Side-chain swaps in a minibinder against a YlbF family regulator

The target was a YlbF family regulator from a Bacillota bacterium, possibly one domain of the full protein. Its site lay mainly along helices, where aromatic and methionine side chains sat among charged ones.

Target sequence: MDVREKARDLASALQNSAEYQRLINARKAIDEHQAAKIMLRDFRNKQLNLQKQQMEGKPITETQAEEMRKLYEIVSVNPYIRELIEAEFAFGGLMMEIQEIIGEALSIEEDNLEDEDDEPKIEQPSKKLWTPGN

Starting minibinder, 79 residues: QSDSAEARFLVLMAFGTDDEEELEELFEMLEEAAEDNEDMRRFAKRFIRNMKKAKKGKGSFFERNFLRFLKSLFSSYEQ

Structure prediction before any mutation:
Amino acid sequence: MDVREKARDLASALQNSAEYQRLINARKAIDEHQAAKIMLRDFRNKQLNLQKQQMEGKPITETQAEEMRKLYEIVSVNPYIRELIEAEFAFGGLMMEIQEIIGEALSIEEDNLEDEDDEPKIEQPSKKLWTPGN
Amino acid sequence: QSDSAEARFLVLMAFGTDDEEELEELFEMLEEAAEDNEDMRRFAKRFIRNMKKAKKGKGSFFERNFLRFLKSLFSSYEQ
């Protein structure tokens, strides 16, 4: 039995899944509805800016969080945006379940041990446990 | 009761939070925001489990790259 053949079967099943189709249809509906598209873009730009602030080490203030919550209430009355977000959760959940199935079967874990060679020697030599892709 | 937009923001904030106490507060808020929607409730429980594992330095390269996929799914805009 060919592993790559089974992977293609999984990809086909994902394409036909209710979760994937829901997500694709939700994205298409937004693209065809200009007011929803503009509102979603503005909403997500604000989210991205707060995320960037957090990644720069600047904590999100309580006032900023409250302003975002109020924005979420406004955005949530838009049926296209509400459906997209729910589709994202449904599809994300499916993909997380698949990852857990594969990960549990393979059980490949590296704890607390760095390779004998260093990545760029930046003062985290004893705790390099993850990919540099972050 | 369930606020999908708030839950989405809480997921994004959790990716950027390293403070353990703050992260636990975000997880509690996420579970509350997700409680009335079955798909979101299941997502939240799995997400919290995976984030806690990653924070403890556990998790394979595969599992860490999947969290990046989730972050991208919830972050991508304006194509």
């Amino acid at each position: 039995m060919d592993v790559r053949e089974k992977a293609r079967d999984l990809a086909s099943a994902l394409q036909n899944s209710a979760e994937y189709q829901r997500l694709i249809n939700a994205r298409k509906a937004i693209d065809e509805h200009q007011a929803a598209k503009i509102m979603l873009r503005d909403f997500r730009n604000k989210q991205l800016n707060l995320q960037k602030q957090q990644m720069e080490g600047k904590p999100i203030t309580e006032t900023q969080a409250e302003e975002m919550r109020k924005l979420y209430e406004i955005v949530s009355v838009n049926p296209y945006i509400r459906e997209l977000i729910e589709a994202e959760f449904a599809f994300g959940g499916l993909m997380m379940e698949i990852q857990e199935i594969i990960g549990e079967a393979l059980s490949i874990e590296e704890d607390n041990l760095e390779d004998e060679d260093d990545e760029p020697k930046i003062e985290q030599p004893s705790k390099k446990l993850w990919t540099p892709g972050n | 009761q369930s606020d999908s937009a708030e839950a989405r923001f809480l997921v994004l904030m959790a990716f950027g939070t390293d403070d353990e106490e703050e992260l636990e507060e975000l997880f509690e808020m996420l579970e509350e925001a997700a409680e009335d929607n079955e798909d979101m409730r299941r997502f939240a429980k799995r997400f919290i489990r995976n984030m806690k594992k990653a924070k403890k330095g556990k998790g394979s390269f595969f599992e860490r790259n999947f969290l990046r996929f989730l972050k991208s799914l919830f972050s991508s805009y304006e194509q």

Every structure and outcome here came from computation, and no affinity was measured.

At the start, binder helix 1 lay against target Tyr72, Ile85 and Phe89, while helices 3 and 4 covered the target from Phe89 to about Glu100. Each round applied swaps to the best binder so far, called the working design.

Round 1 tried p.Asp3Val, p.Arg64Leu and p.Leu73His, and predicted affinity fell. On helix 4, Leu73 had only grazed the target, whereas histidine met target Phe91 and hydrogen-bonded to the Glu88 backbone. The other two positions made no stable contact. Binder Asp39 lost its salt bridge to target Arg22, which may have outweighed the gain.

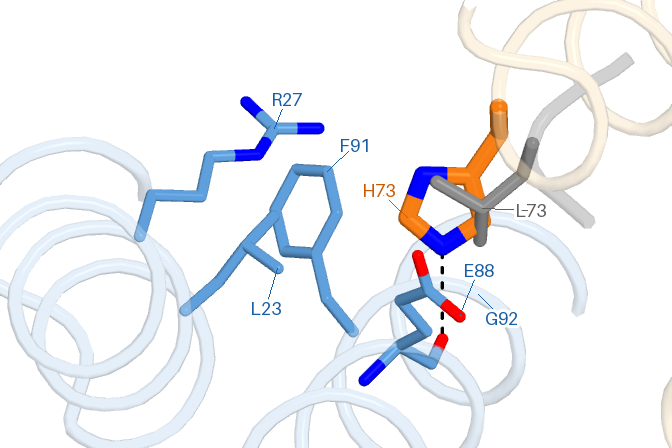
The p.Leu73His swap, old side chain gray and new orange, with target Glu88, Phe91 and Gly92 in blue. These views use one predicted model apiece and draw its polar contacts as dashes; the discussion ignores those that don't recur across predictions.

Round 2 combined p.Ala7Phe, p.Lys53Arg and p.Phe66Leu, which underperformed in silico. Positions 7 and 66 kept their partners, but Arg53 traded a salt bridge with target Glu109 for contact with Leu113. Binder Val11 also left target Phe89, perhaps displaced by the new ring one turn away.

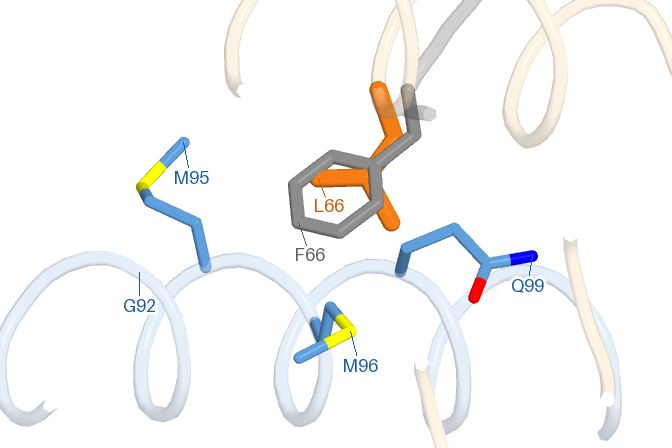
The p.Phe66Leu swap beside target Met95, Met96 and Gln99.

In round 3, p.Arg49Asn, p.Lys58Tyr and p.Ser76Trp left predicted affinity about level and were not kept. Trp76 on helix 4 spread over target Leu40, Phe43, Ile85 and their neighbors, and Tyr58 reached target Leu113. However, the binder shifted, and salt bridges to target Glu100 and Arg22 disappeared, so gains and losses plausibly cancelled.

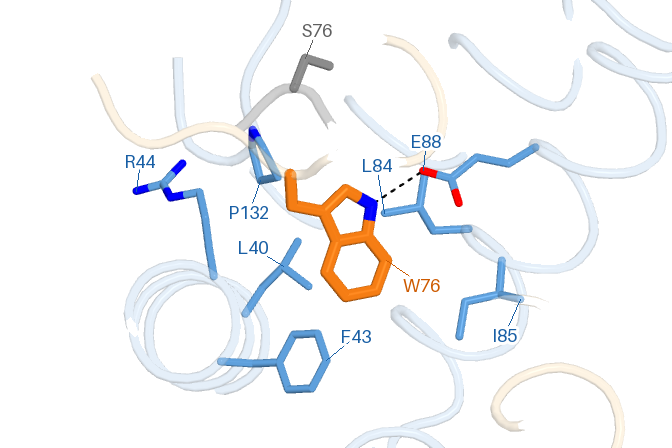
The p.Ser76Trp swap among target Leu40, Phe43, Arg44, Leu84, Ile85 and Glu88.

Round 4 brought p.Ser4Ala, p.Gly57Val and p.Phe74Leu, together expected to hurt. Ala4 still touched target Ile85, and loop position 57 stayed out of the interface. Leu74 met target Glu88 instead of Phe89, suggesting a cost for separating two aromatic rings.

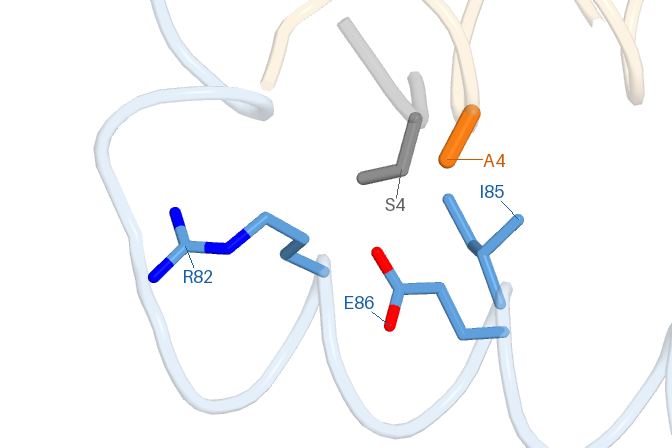
The p.Ser4Ala swap near target Arg82, Ile85 and Glu86.

Round 5 paired p.Ala5Trp with p.Ala7Phe and was predicted to weaken binding greatly. These helix 1 alanines had rested against target Tyr72 and Phe89, respectively. Two large rings may have overcrowded that face, but the complex could not be modelled reliably enough to tell.

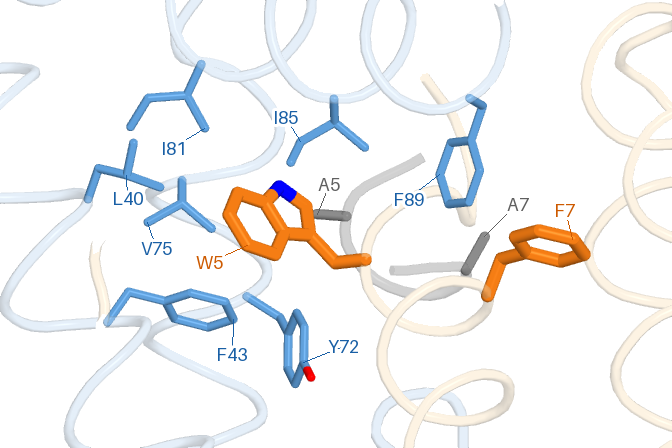
The p.Ala5Trp and p.Ala7Phe swaps with target Phe43, Tyr72, Ile85 and Phe89.

With p.Ala5Met, p.Leu12Met and p.Phe61Tyr, round 6 underperformed in silico. Met5 reached into a largely hydrophobic pocket of target Phe43, Tyr72, Val75, Ser76 and Ile85. Yet the binder moved, position 12 lost target Gln47 and Gln51, and binder Phe9 left target Leu50 and Tyr72. Position 61 had no lasting partner either way.

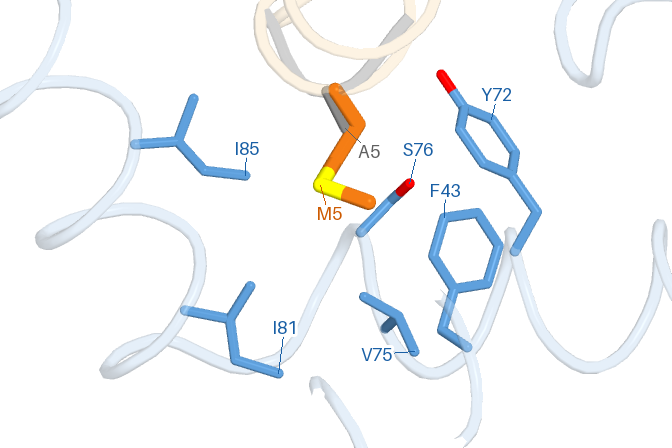
The p.Ala5Met swap, with the old binder overlaid on the new pose, among target Phe43, Tyr72, Val75 and Ile85.

Round 7 tried p.Ser4Pro and p.Leu12Val, and predicted affinity rose. Pro4 added target Arg82 and Glu86 to serine's contact with Ile85. Proline suits the first turn of a helix and may have steadied this end. Val12 retained target Gln47 and Gln51, gaining a hydrogen bond from its backbone to the latter. Both swaps entered the working design.

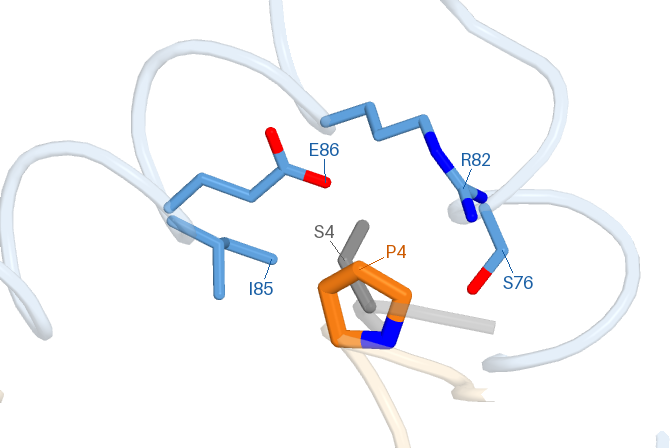
The p.Ser4Pro swap beside target Arg82, Ile85 and Glu86.

Round 8, p.Glu6Trp with p.Glu78Gln, was predicted to be harmful. Trp6 lay against target Arg69 and Tyr72 but gave up glutamate's hydrogen bond to that tyrosine. Gln78 lost a marginal approach to target Arg41 and Arg44, where a negative charge may have offered some attraction.

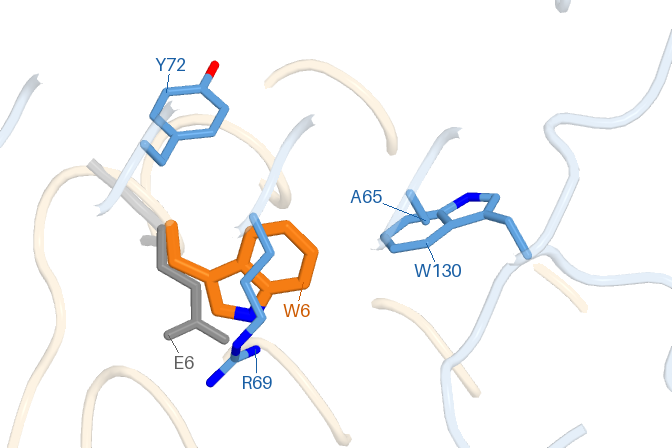
The p.Glu6Trp swap near target Arg69 and Tyr72.

In round 9, p.Arg8Phe, p.Asp19Leu and p.Glu78Ile were expected to hurt. Phe8 removed a like-charge pairing with target Arg44, but also a salt bridge to Glu88 and a hydrogen bond to Gln47. Ile78 reached target Arg44 and Leu48, while position 19 remained uninvolved. The polar losses, with looser contact at binder Val12 and Met13, may have dominated.

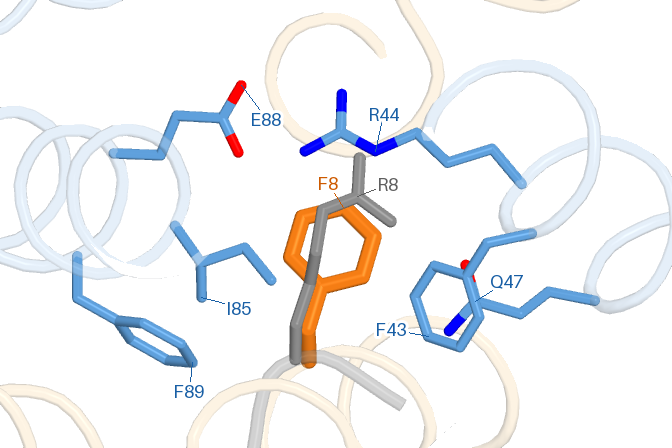
The p.Arg8Phe swap among target Arg44, Gln47, Glu88 and Phe89.

Round 10 introduced p.Asp19Met, p.Arg64Gln and p.Phe66Leu, which were predicted to be harmless, with no clear gain. Leu66 covered target Met95, Met96 and Gln99 as phenylalanine had, suggesting that a ring was unnecessary there. The other two positions did not engage the target, and the working design stayed unchanged.

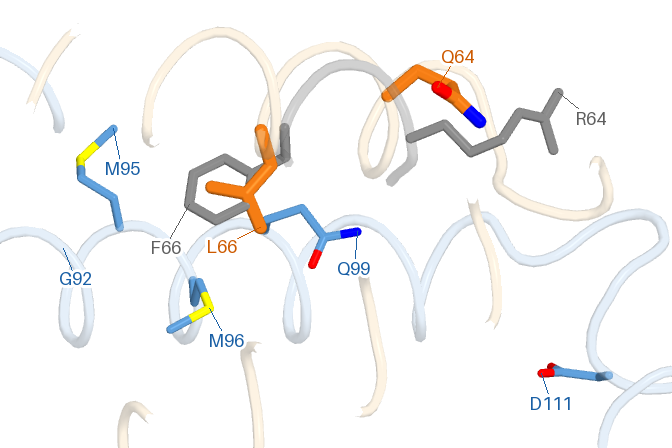
The p.Phe66Leu and p.Arg64Gln swaps with target Met95, Met96, Gln99 and Asp111.

Round 11 made p.Met40His and p.Phe74Tyr, and predicted affinity dropped. His40 stayed on target Phe89 and added a hydrogen bond to Glu86, while Tyr74 kept target Glu88 but lost Phe89. Extra polarity may have been a poor match for that nonpolar ring.

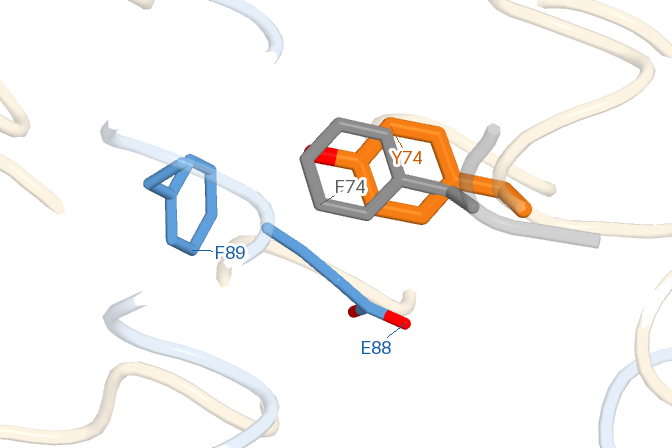
The p.Phe74Tyr swap beside target Glu88 and Phe89.

Round 12, p.Ala5Leu with p.Phe66Met, outperformed the working design in silico. Ala5 had by now touched target Phe43, Tyr72 and Val75, and leucine extended to Ser76 and Ile85. Met66 kept the same partners. Fuller occupation of the pocket was a plausible cause, although Met5 had reached the same residues in a set that lost ground. Both swaps were carried forward.

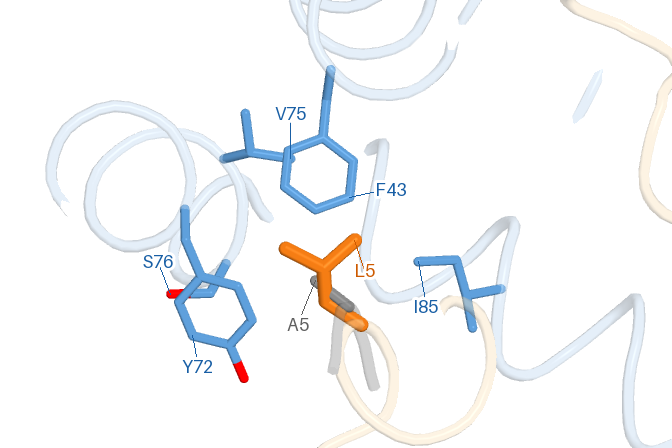
The p.Ala5Leu swap among target Phe43, Tyr72, Val75, Ser76 and Ile85.

Round 13 combined p.Glu6Arg, p.Lys52Arg and p.Glu78Leu and was predicted to strengthen binding. Arg6 kept a hydrogen bond to target Thr131, moved another from the backbone of Gly133 to that of Pro132, and leaned on Tyr72, as suits a cation beside an aromatic ring. Leu78 gave up a salt bridge with target Arg44 but nestled against Leu40, Arg41 and Arg44, its backbone hydrogen-bonding to Arg41. Position 52 had no stable contact. All three joined the working design, their separate contributions unknown.

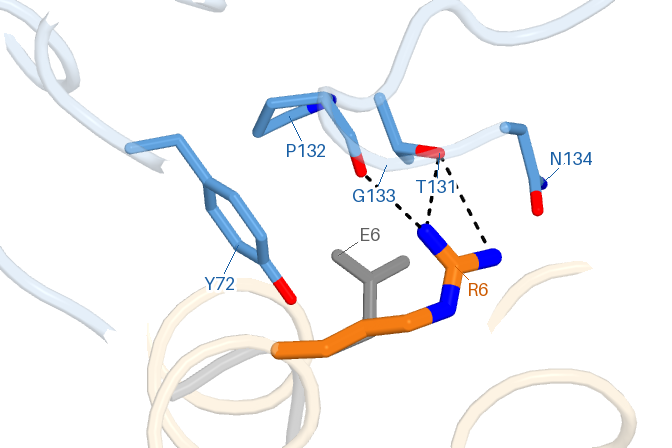
The p.Glu6Arg swap with target Tyr72, Thr131, Pro132 and Gly133.

Round 14 tried p.Phe43Leu and p.Phe61Gln, and predicted affinity fell sharply. On helix 3, binder Phe43 had spanned target Phe89, Gly92 and Met96, whereas leucine touched Gly93 and no longer reached Met96. A broad ring probably covered the flat glycine surface better. Position 61 held no persistent contact, though an indirect effect remained possible.

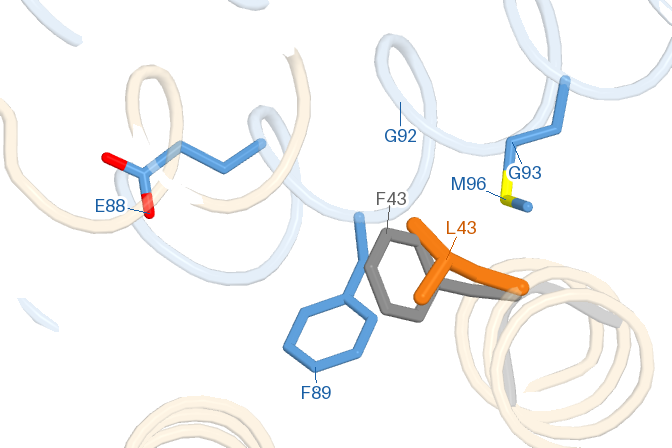
The binder's p.Phe43Leu swap against target Phe89, Gly92, Gly93 and Met96.

In round 15, p.Gly16Ile and p.Met40Trp were expected to hurt badly. Ile16 lost glycine's faint contact with target Gln51 and Met55, while Trp40 remained on target Phe89. Binder Arg6 let go of target Tyr72 and Pro132. Added bulk may have disturbed helix 1, but the local contacts did not explain so large a drop.

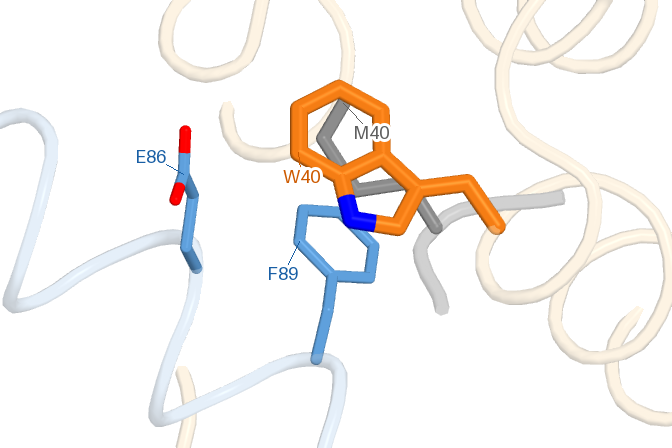
The p.Met40Trp swap near target Glu86 and Phe89.

Round 16 brought p.Leu5Phe, p.Phe61Thr and p.Leu70Gln, which underperformed by a wide margin in silico. Phe5 kept leucine's partners and added target Ile81. Gln70 stayed on target Gly92 and Met96, hydrogen-bonding to the glycine backbone, and position 61 remained unengaged. Crowding at position 5 or burial of an amide at 70 could have been responsible.

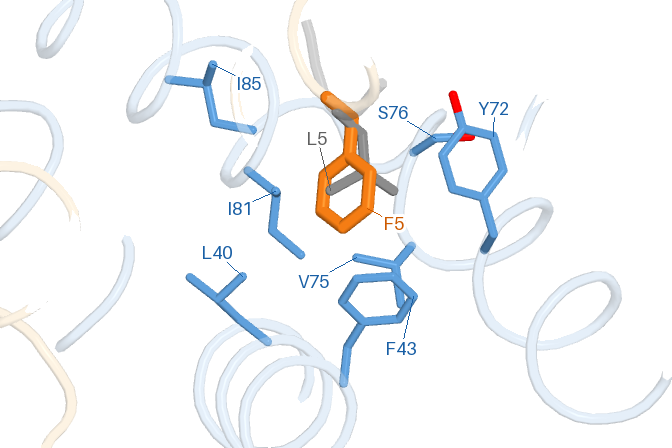
The p.Leu5Phe swap among target Phe43, Tyr72, Val75, Ile81 and Ile85.

With p.Leu26Val and p.Ser60Val, round 17 was neutral in silico. The shorter Val26 on helix 2 only brushed target Leu129, where leucine had sat closely, so that contact seemed to matter little. Loop position 60 had no regular partner. Neither swap was kept.

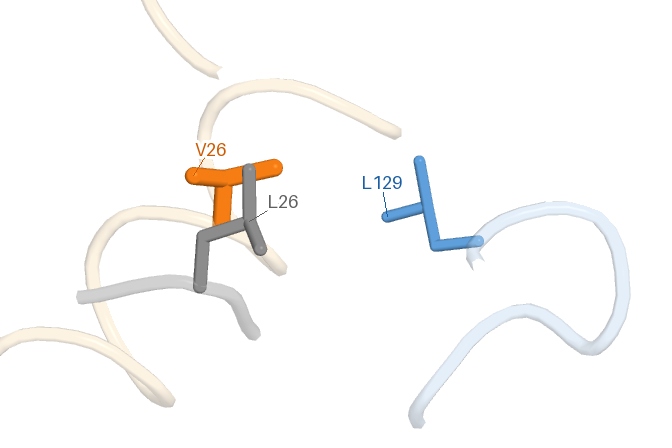
The p.Leu26Val swap beside target Leu129.

Round 18 made p.Met29Glu, p.Phe62His and p.Leu70Met, a set predicted to weaken binding. Glu29 gained a hydrogen bond to target Thr131, and Met70 kept leucine's partners. Phe62 had rested on target Gly103 and Ile108, but the more polar histidine scarcely met the surface, a likely source of the loss.

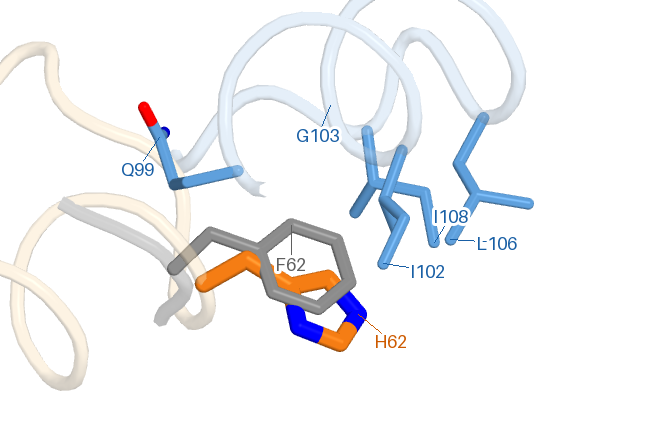
The p.Phe62His swap near target Ile102, Gly103, Leu106 and Ile108.

The best design overall came from round 13 and far outperformed the start in silico, with a confidently predicted interface. It carried p.Ser4Pro, p.Ala5Leu, p.Glu6Arg, p.Leu12Val, p.Lys52Arg, p.Phe66Met and p.Glu78Leu.

Final sequence: QSDPLRARFLVVMAFGTDDEEELEELFEMLEEAAEDNEDMRRFAKRFIRNMRKAKKGKGSFFERNMLRFLKSLFSSYLQ

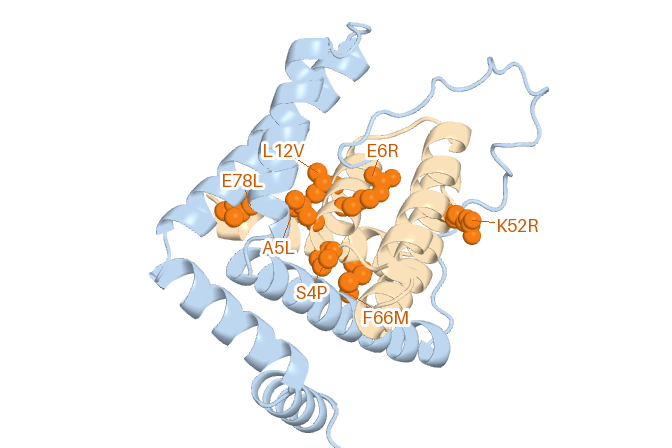
The whole final complex, with the target pale blue, the binder pale orange and side chains changed from the start as orange spheres.

Because swaps always came in groups, the preferences at single positions remained inferences. On binder helix 1, the predictions favored proline at 4 beside target Ile85, leucine at 5 in the pocket by target Phe43 and Tyr72, and a compact valine at 12. They also favored a small residue at 7, arginine at 6 reaching the target's tail, and arginine at 8 paired with target Glu88.

Across the target surface from Phe89 to Ile108, they favored nonpolar binder side chains: phenylalanine at 43, 62 and 74, methionine at 40 and 66, and leucine at 70. Salt bridges to target Arg22 and Glu100 bordered this patch, and binder Leu78 extended the interface to target Leu40. The predictions argued against large rings at binder positions 5, 7 and 40, polar groups within the nonpolar patch, and new contacts bought at the cost of existing ones.